Biochemist: The target is a PAC2 family protein from Actinomycetota.

Target sequence: MTDPDYSPEDALADQRQLTDPVMVAAFEGWNDAGDAASTAIEHLELTWDATPLAELDPDDYYDFQVTRPTVKRVDGITRRIEWPTTRLSVCRPPGSSVDVVLVHGIEPNMRWRKFCAELIEHVDRLGVTTVVTLGALLMDTPHTRPVPVNGMAYDAASAAKFGLENSRYEGPTGIVGVFQDACVQAGVPAISFWAAVPHYVSQPPAPKATLALLHRVEEALDVEVPLGALPEQAEEWEQTVTEMAEEDEDVRNYVRALEERGDATTQLTETSGDAIAAEFERYLRRRGRGGPGGPRGEGPLGR

Starting minibinder: GKRVVAASIRQVEDREDYYLFLAEVTVEEDGVETIKRVAVTYDKNNEGEMKAITFDPELKRLVVEALRDDIERIVRELQ

Backbone model:
């Protein structure tokens, strides 16, 4: 079943000429801790009044026994199956000279290369000039400190333009990494922002992390994003987690240890999602284990 | 009650006083399976005491039981 808001007139809108469009994408799944990144896209969709542009057919990409469709009722009368779908929408942020294409996706269960190729077809068709992907990872960071956000670029020009470092990650990757590689292979400038979500509050929502990602989107696009209730929600989230931690001695002691470590050791290069994987691989290499090459020796080649 | 039907370690961090294991755990409750992400600390100074860092009281024991052998194996390789 297709998106009920999709119409032939919306399909014709796919042919309109966009002005220097920038794509901002997030994918629900492992790379979206606390739904922080997908919630950021949803916020932009609502705040910038984005209109539907396209959908990828879920039948090709999802195992519905794992990623189940849901049944919804409209006004208690109409039944509707909502399929796990990756969708594109378009908007013009107020005061912006460029259009934005928003992608709210779901990490596919299969056919990842075809999935990314289809997204790249849209990138090419729409003339997207830059792809920004948002993600979130569970990390050993306390809920009581500013959310670390690591920005990465996948080519030298993007690194210079956005003031970001090239990714040096080696190891298992998710759909964000695969899509970023597809962008590089297609010659499309690509960057990503990764928010740290405390692993002890892994269940959605993660409004503090969503807010931090939106601030990085503001910087990258040189626009202002109306934040609505997110700042209040982030404060309420932090207070709630603090109260829960005060009632759980193990969590309380752990958070305190994180605060003490973070206060003493936080560096920009140590606050990225790549840092967790890189630290593990460096440790194994130091002990002489002959596994896959370490992050520094066989990274995504400055990607 | 809950039971852990699958668990895998996704990341390990080596800190001065402990190892931190980030795990993905499949929890079954009333016929419904959900995937949860839980951290387990391994205390380097107290004979490898393990604690699951979670607000869910039932998972504190279940997660450690599910991961103990894997964690001990990895710790031996790290030491």
């Amino acid at each position: 079943m297709t998106d009920p808001d999709y119409s032939p007139e919306d399909a014709l809108a796919d042919q309109r000429q966009l002005t220097d469009p920038v794509m901002v994408a997030a994918f629900e799944g492992w790379n979206d801790a606390g739904d922080a990144a997908s919630t950021a896209i949803e916020h932009l969709e609502l705040t910038w009044d984005a209109t539907p542009l396209a959908e990828l057919d879920p039948d090709d990409y999802y195992d519905f026994q794992v990623t189940r469709p849901t049944v919804k009722r409209v006004d208690g009368i109409t039944r509707r199956i909502e399929w796990p779908t990756t969708r594109l929408s378009v908007c013009r942020p107020p005061g912006s000279s460029v259009d934005v294409v928003l992608v709210h996706g779901i990490e596919p269960n299969m056919r990842w290369r075809k999935f990314c190729a289809e997204l790249i077809e849209h990138v090419d068709r729409l003339g997207v000039t830059t792809v920004v992907t948002l993600g979130a990872l569970l990390m050993d960071t306390p809920h009581t400190r500013p959310v670390p956000v690591n920005g990465m670029a996948y080519d030298a020009a993007s690194a210079a333009k956005f003031g970001l470092e090239n990714s040096r990650y080696e190891g298992p990757t998710g759909i964000v990494g695969v899509f970023q590689d597809a962008c590089v292979q297609a010659g499309v400038p690509a960057i990503s922002f990764w928010a740290a979500v405390p692993h002890y509050v892994s269940q959605p929502p993660a409004p503090k992390a969503t807010l931090a990602l939106l601030h990085r989107v503001e910087e990258a696009l040189d626009v202002e994003v109306p934040l609505g209730a997110l700042p209040e929600q982030a404060e309420e989230w932090e207070q709630t987690v603090t109260e829960m931690a005060e009632e759980d001695e193990d969590v309380r002691n752990y958070v305190r240890a994180l605060e003490e470590r973070g206060d003493a050791t936080t560096q920009l290069t140590e606050t990225s999602g790549d840092a967790i994987a890189a630290e593990f691989e460096r440790y194994l290499r130091r002990r002489g284990r002959g596994g896959p090459g370490g992050p520094r020796g066989e990274g995504p080649l400055g990607r | 009650g809950k039971r852990v039907v699958a668990a895998s370690i996704r990341q390990v961090e080596d800190r001065e006083d402990y190892y931190l294991f980030l795990a993905e755990v499949t929890v079954e409750e009333d016929g419904v399976e959900t995937i949860k992400r839980v951290a387990v600390t391994y205390d380097k100074n107290n004979e490898g005491e393990m604690k699951a860092i979670t607000f869910d009281p039932e998972l504190k024991r279940l997660v450690v039981e599910a991961l103990r052998d894997d964690i001990e194996r990895i710790v031996r390789e790290l030491q």

All structures and outcomes here are computed predictions, not experimental measurements.

The first round makes R15D and K60R in the binder. What happens?

Structural biologist: Predicted affinity is far lower. Binder loop residue Arg15 starts with salt bridges to the target's Asp140 and Glu279, and helix residue Lys60 with bridges to its Asp248 and Asp250. The variant cannot be placed reliably, so its contacts are unknown. Asp15 plausibly repels those nearby acids, while Arg60 keeps its charge, but the two effects aren't separated.

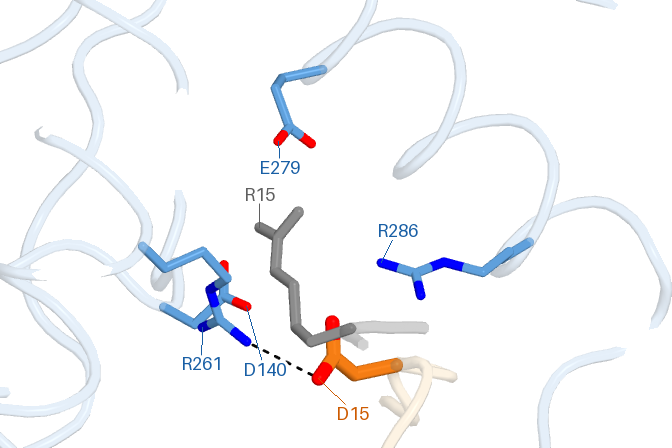
R15D beside target Asp140, Arg261 and Glu279, with the old side chain gray, the new one orange and target residues blue. The close-ups each come from a single predicted structure, whose polar contacts are dashed; the text goes by what most predictions agree on, which may be fewer bonds.

Biochemist: What about T41M, in strand 3?

Structural biologist: Predicted affinity is essentially unchanged. The binder shifts, but methionine rests against the target's Tyr254 as threonine does, so the extra length apparently adds little. The starting design remains our template, the base for further substitutions.

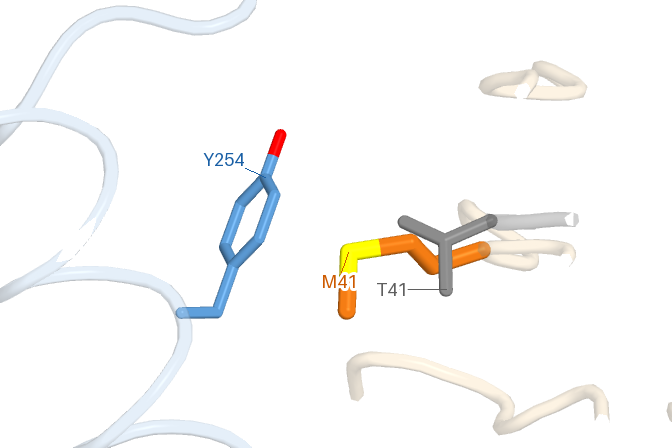
T41M next to the target's Tyr254.

Biochemist: And D14T in strand 1, with F55W in a loop?

Structural biologist: That pair is predicted to bind more weakly. Binder Asp14 only grazes target Arg286, whereas Phe55 nestles among the target's Tyr200, Val241, Met244, Ala245 and Val251. Tryptophan may be too bulky for this hydrophobic patch, though with two substitutions and no dependable model of the complex, that is conjecture.

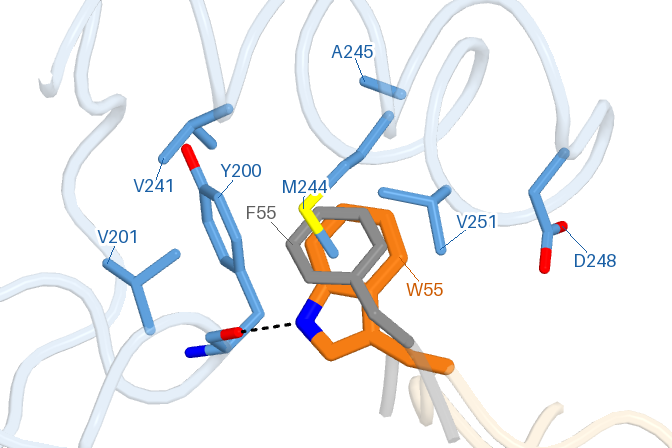
F55W among target residues including Tyr200, Val241, Met244 and Val251.

Biochemist: Suppose D14Q comes with L22I, in strand 2.

Structural biologist: Predicted affinity is higher, and this becomes the template. Gln14 has no lasting partner, while Ile22 keeps leucine's contact with target His199 and adds target Leu138. As the binder moves, its Tyr18 leaves target Tyr254 and its Lys51 loses a salt bridge to target Asp250. Isoleucine's branching may fit this surface better, but neither substitution is tested alone.

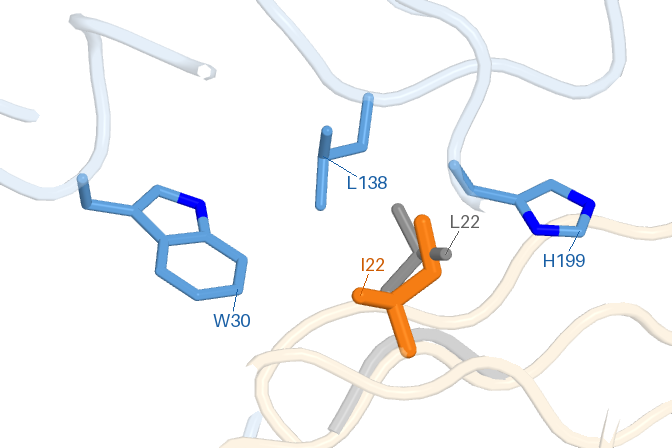
L22I with target Trp30, Leu138 and His199, the old binder superimposed on the new pose.

Biochemist: How does R10T, in strand 1, fare?

Structural biologist: It is predicted to bind more weakly. The template's Arg10 lies against target Trp30 and pairs with target Glu279; threonine merely brushes the target's Phe280. The binder resettles, regaining its Lys51 bridge but losing the contact between its Ile22 and target Leu138. Arginine's reach and charge probably both help here.

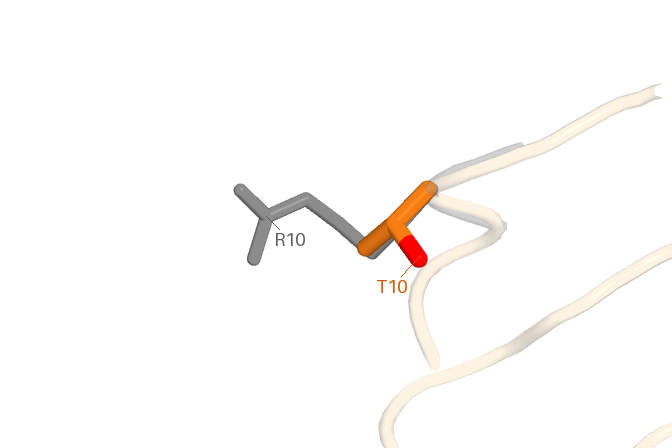
R10T, with the old binder overlaid on the new pose.

Biochemist: What does E13I do on the same strand?

Structural biologist: Predicted affinity is far higher, so Ile13 joins the template. Glu13 has no stable contact there, whereas isoleucine packs against the target's Met139. Replacing an unpaired charge with a hydrophobic contact likely explains the gain, even though the binder shifts and its Phe55 slips off target Val241.

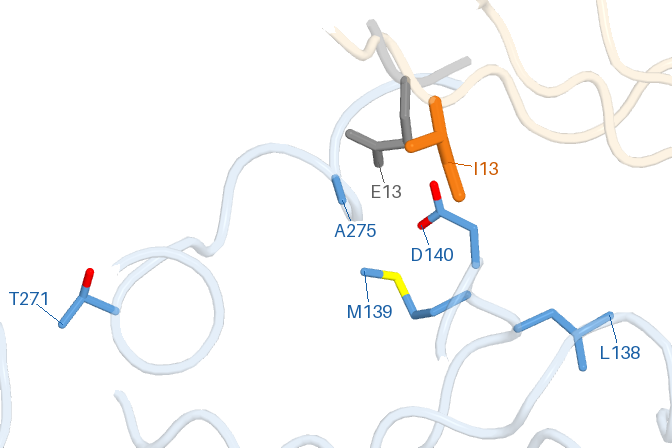
E13I near the target's Leu138, Met139 and Asp140.

Biochemist: And V4I, earlier in that strand?

Structural biologist: Predicted affinity stays about level, and the template stands. Neither side chain consistently reaches the target. With a change in pose, binder Arg37 gains a hydrogen bond to the target's Gly29 backbone and binder Phe55 recovers target Val241, without evident net benefit.

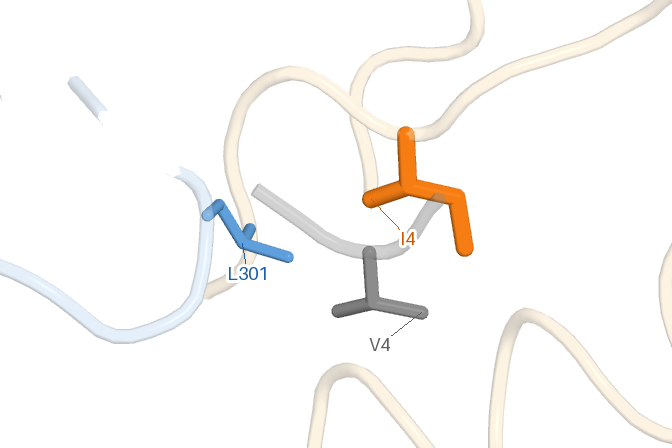
V4I shown with the target's Leu301.

Biochemist: What comes of I22Y together with L78V, in the helix?

Structural biologist: The variant is predicted to bind far more weakly. Tyr22 still meets target Leu138, and Val78 gains a contact with target Phe280 that leucine lacks. However, the binder moves, and its Gln11 loses a hydrogen bond to the Leu138 backbone. The larger ring might pry that region apart, although Val78 could also contribute.

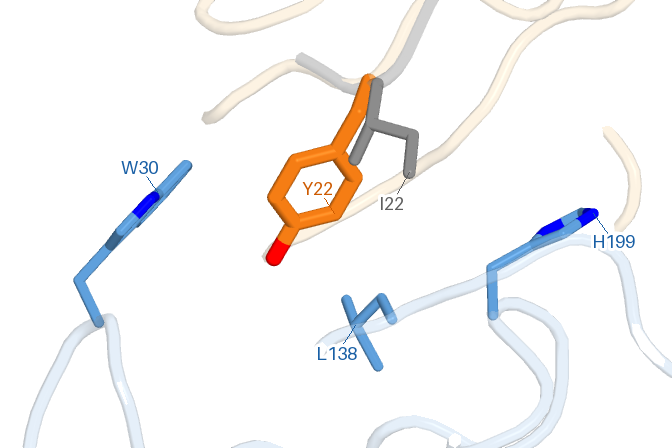
I22Y alongside target Trp30, Leu138 and His199.

Biochemist: How about A66N, also in the helix?

Structural biologist: There is no appreciable change in predicted affinity. The pose moves, but neither alanine nor asparagine holds a contact with the target, which may explain the indifference. The template keeps Ala66.

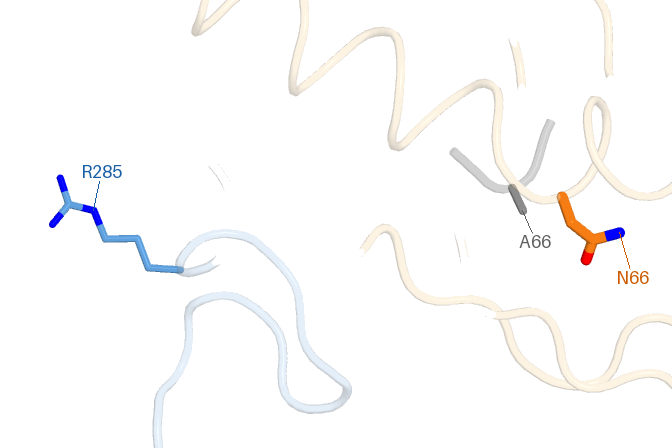
A66N shown with the target's Arg285.

Biochemist: What does a round with K60Y give?

Structural biologist: Much lower predicted affinity. Binder Lys60 bridges the target's Asp248 and Asp250, while tyrosine finds no regular partner in the shifted complex. A neutral ring presumably cannot replace a positive charge beside two carboxylates.

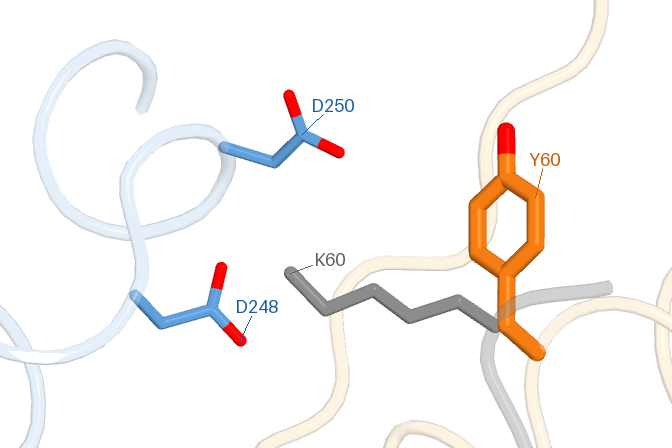
K60Y beside the target's Asp248 and Asp250.

Biochemist: And R15E combined with I74M, in the helix?

Structural biologist: This is predicted to bind more weakly. Binder Arg15 pairs with target Asp140 while sitting near the like charge of target Arg261. Glutamate reverses that, pairing with Arg261 but facing Asp140. Met74 also gives up isoleucine's packing against target Phe280, although binder Phe55 regains target Val241. Either substitution could be responsible.

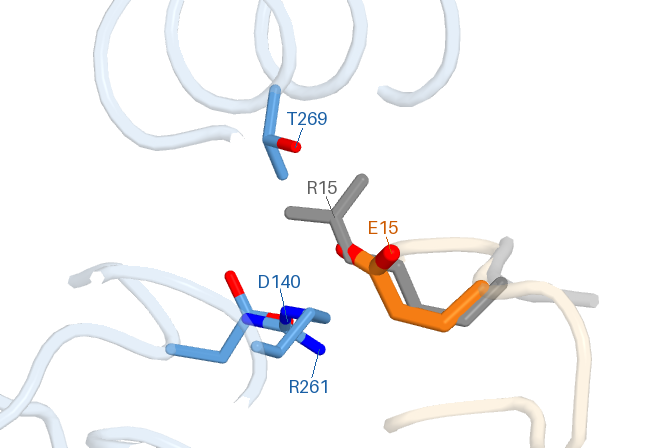
R15E with target Asp140, Arg261 and Thr269, the old binder superimposed on the new pose.

Biochemist: What about two aromatics in strand 1, R3F and V12Y?

Structural biologist: Predicted affinity is much the same, so neither is carried forward. Binder position 3 has no persistent contact either way. Val12 skims target Ala278, and Tyr12 settles on nothing as the pose changes. Large rings seem to offer little without a surface to rest on.

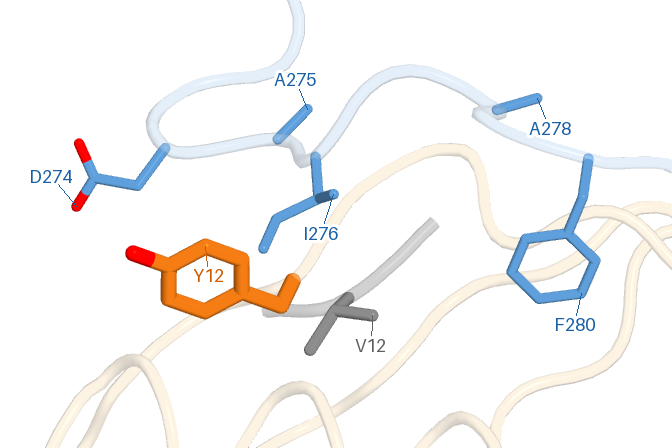
V12Y near target residues including Ile276, Ala278 and Phe280.

Biochemist: How do E24Q in strand 2 and A39G in strand 3 turn out?

Structural biologist: The design is predicted to bind more tightly and becomes the template. The substituted residues' own contacts don't explain it: packing of position 24 on target Trp30, and of position 39 on target His199, dwindles to a light touch. But the binder repositions, its Ile22 reaches Trp30, and its Arg37 hydrogen-bonds to the target backbone at Gly29 and Trp30. The pair may let neighbors fit better, with neither substitution's share known.

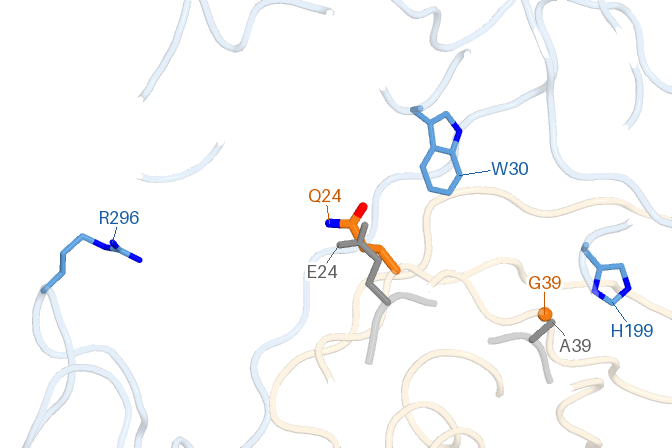
E24Q and A39G with the target's Trp30, His199 and Arg296.

Biochemist: What does K60Y do on this template?

Structural biologist: Predicted affinity is again far lower. The salt bridges to target Asp248 and Asp250 disappear, and tyrosine forms nothing stable in their place. Binder Phe55 picks up target Val201 in the altered pose, apparently too little to compensate, so Lys60 stays.

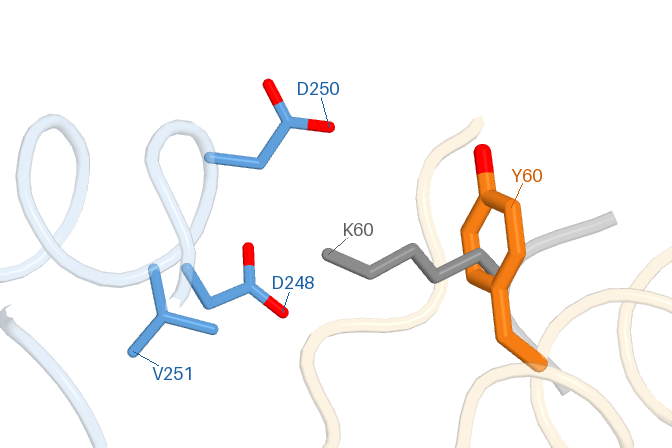
K60Y near target Asp248, Asp250 and Val251.

Biochemist: Which design comes out best overall?

Structural biologist: The one carrying E13I, D14Q, L22I, E24Q and A39G. It is predicted to bind far more tightly than the start, and its interface is modelled with confidence.

Its sequence: GKRVVAASIRQVIQREDYYLFIAQVTVEEDGVETIKRVGVTYDKNNEGEMKAITFDPELKRLVVEALRDDIERIVRELQ

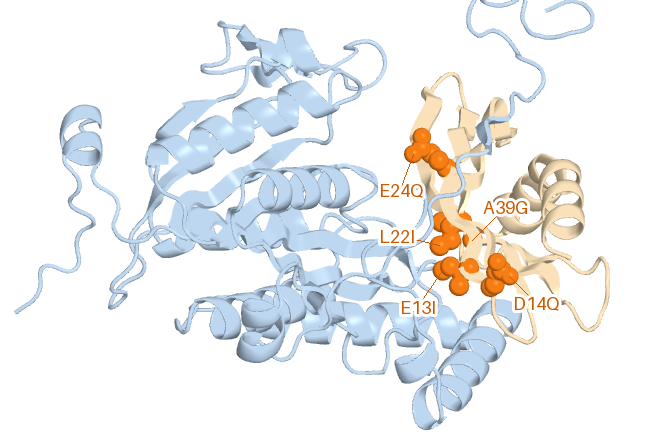
The whole final complex, with the target pale blue, the binder pale orange and side chains that differ from the start as orange spheres.

Biochemist: So what does this target want from a binder?

Structural biologist: The predictions favor hydrophobic packing supported by well-placed positive charges. Binder position 13 benefits from a nonpolar side chain, isoleucine, against target Met139, the clearest gain from a single substitution. Lys60 suits the target's Asp248 and Asp250, and the long Arg10 suits its Trp30. With less certainty, since the evidence comes from paired substitutions, they favor Arg15 facing target Asp140, a compact branched Ile22 among target Trp30, Leu138 and His199, and Phe55 in the patch around target Met244.

In the final model, the binder's Gln11, Tyr18 and Arg37 add hydrogen bonds, and its Leu20 and Ile53 add packing, though none of these is varied. At position 41, threonine or methionine serves against target Tyr254.

The predictions argue against replacing Lys60 with a neutral ring or Arg10 with a short uncharged residue and, more tentatively, against acids at position 15 or bulkier aromatics at 22 and 55. Substitutions at positions 3, 4, 12 and 66, which scarcely engage the target, leave predicted affinity about where it is.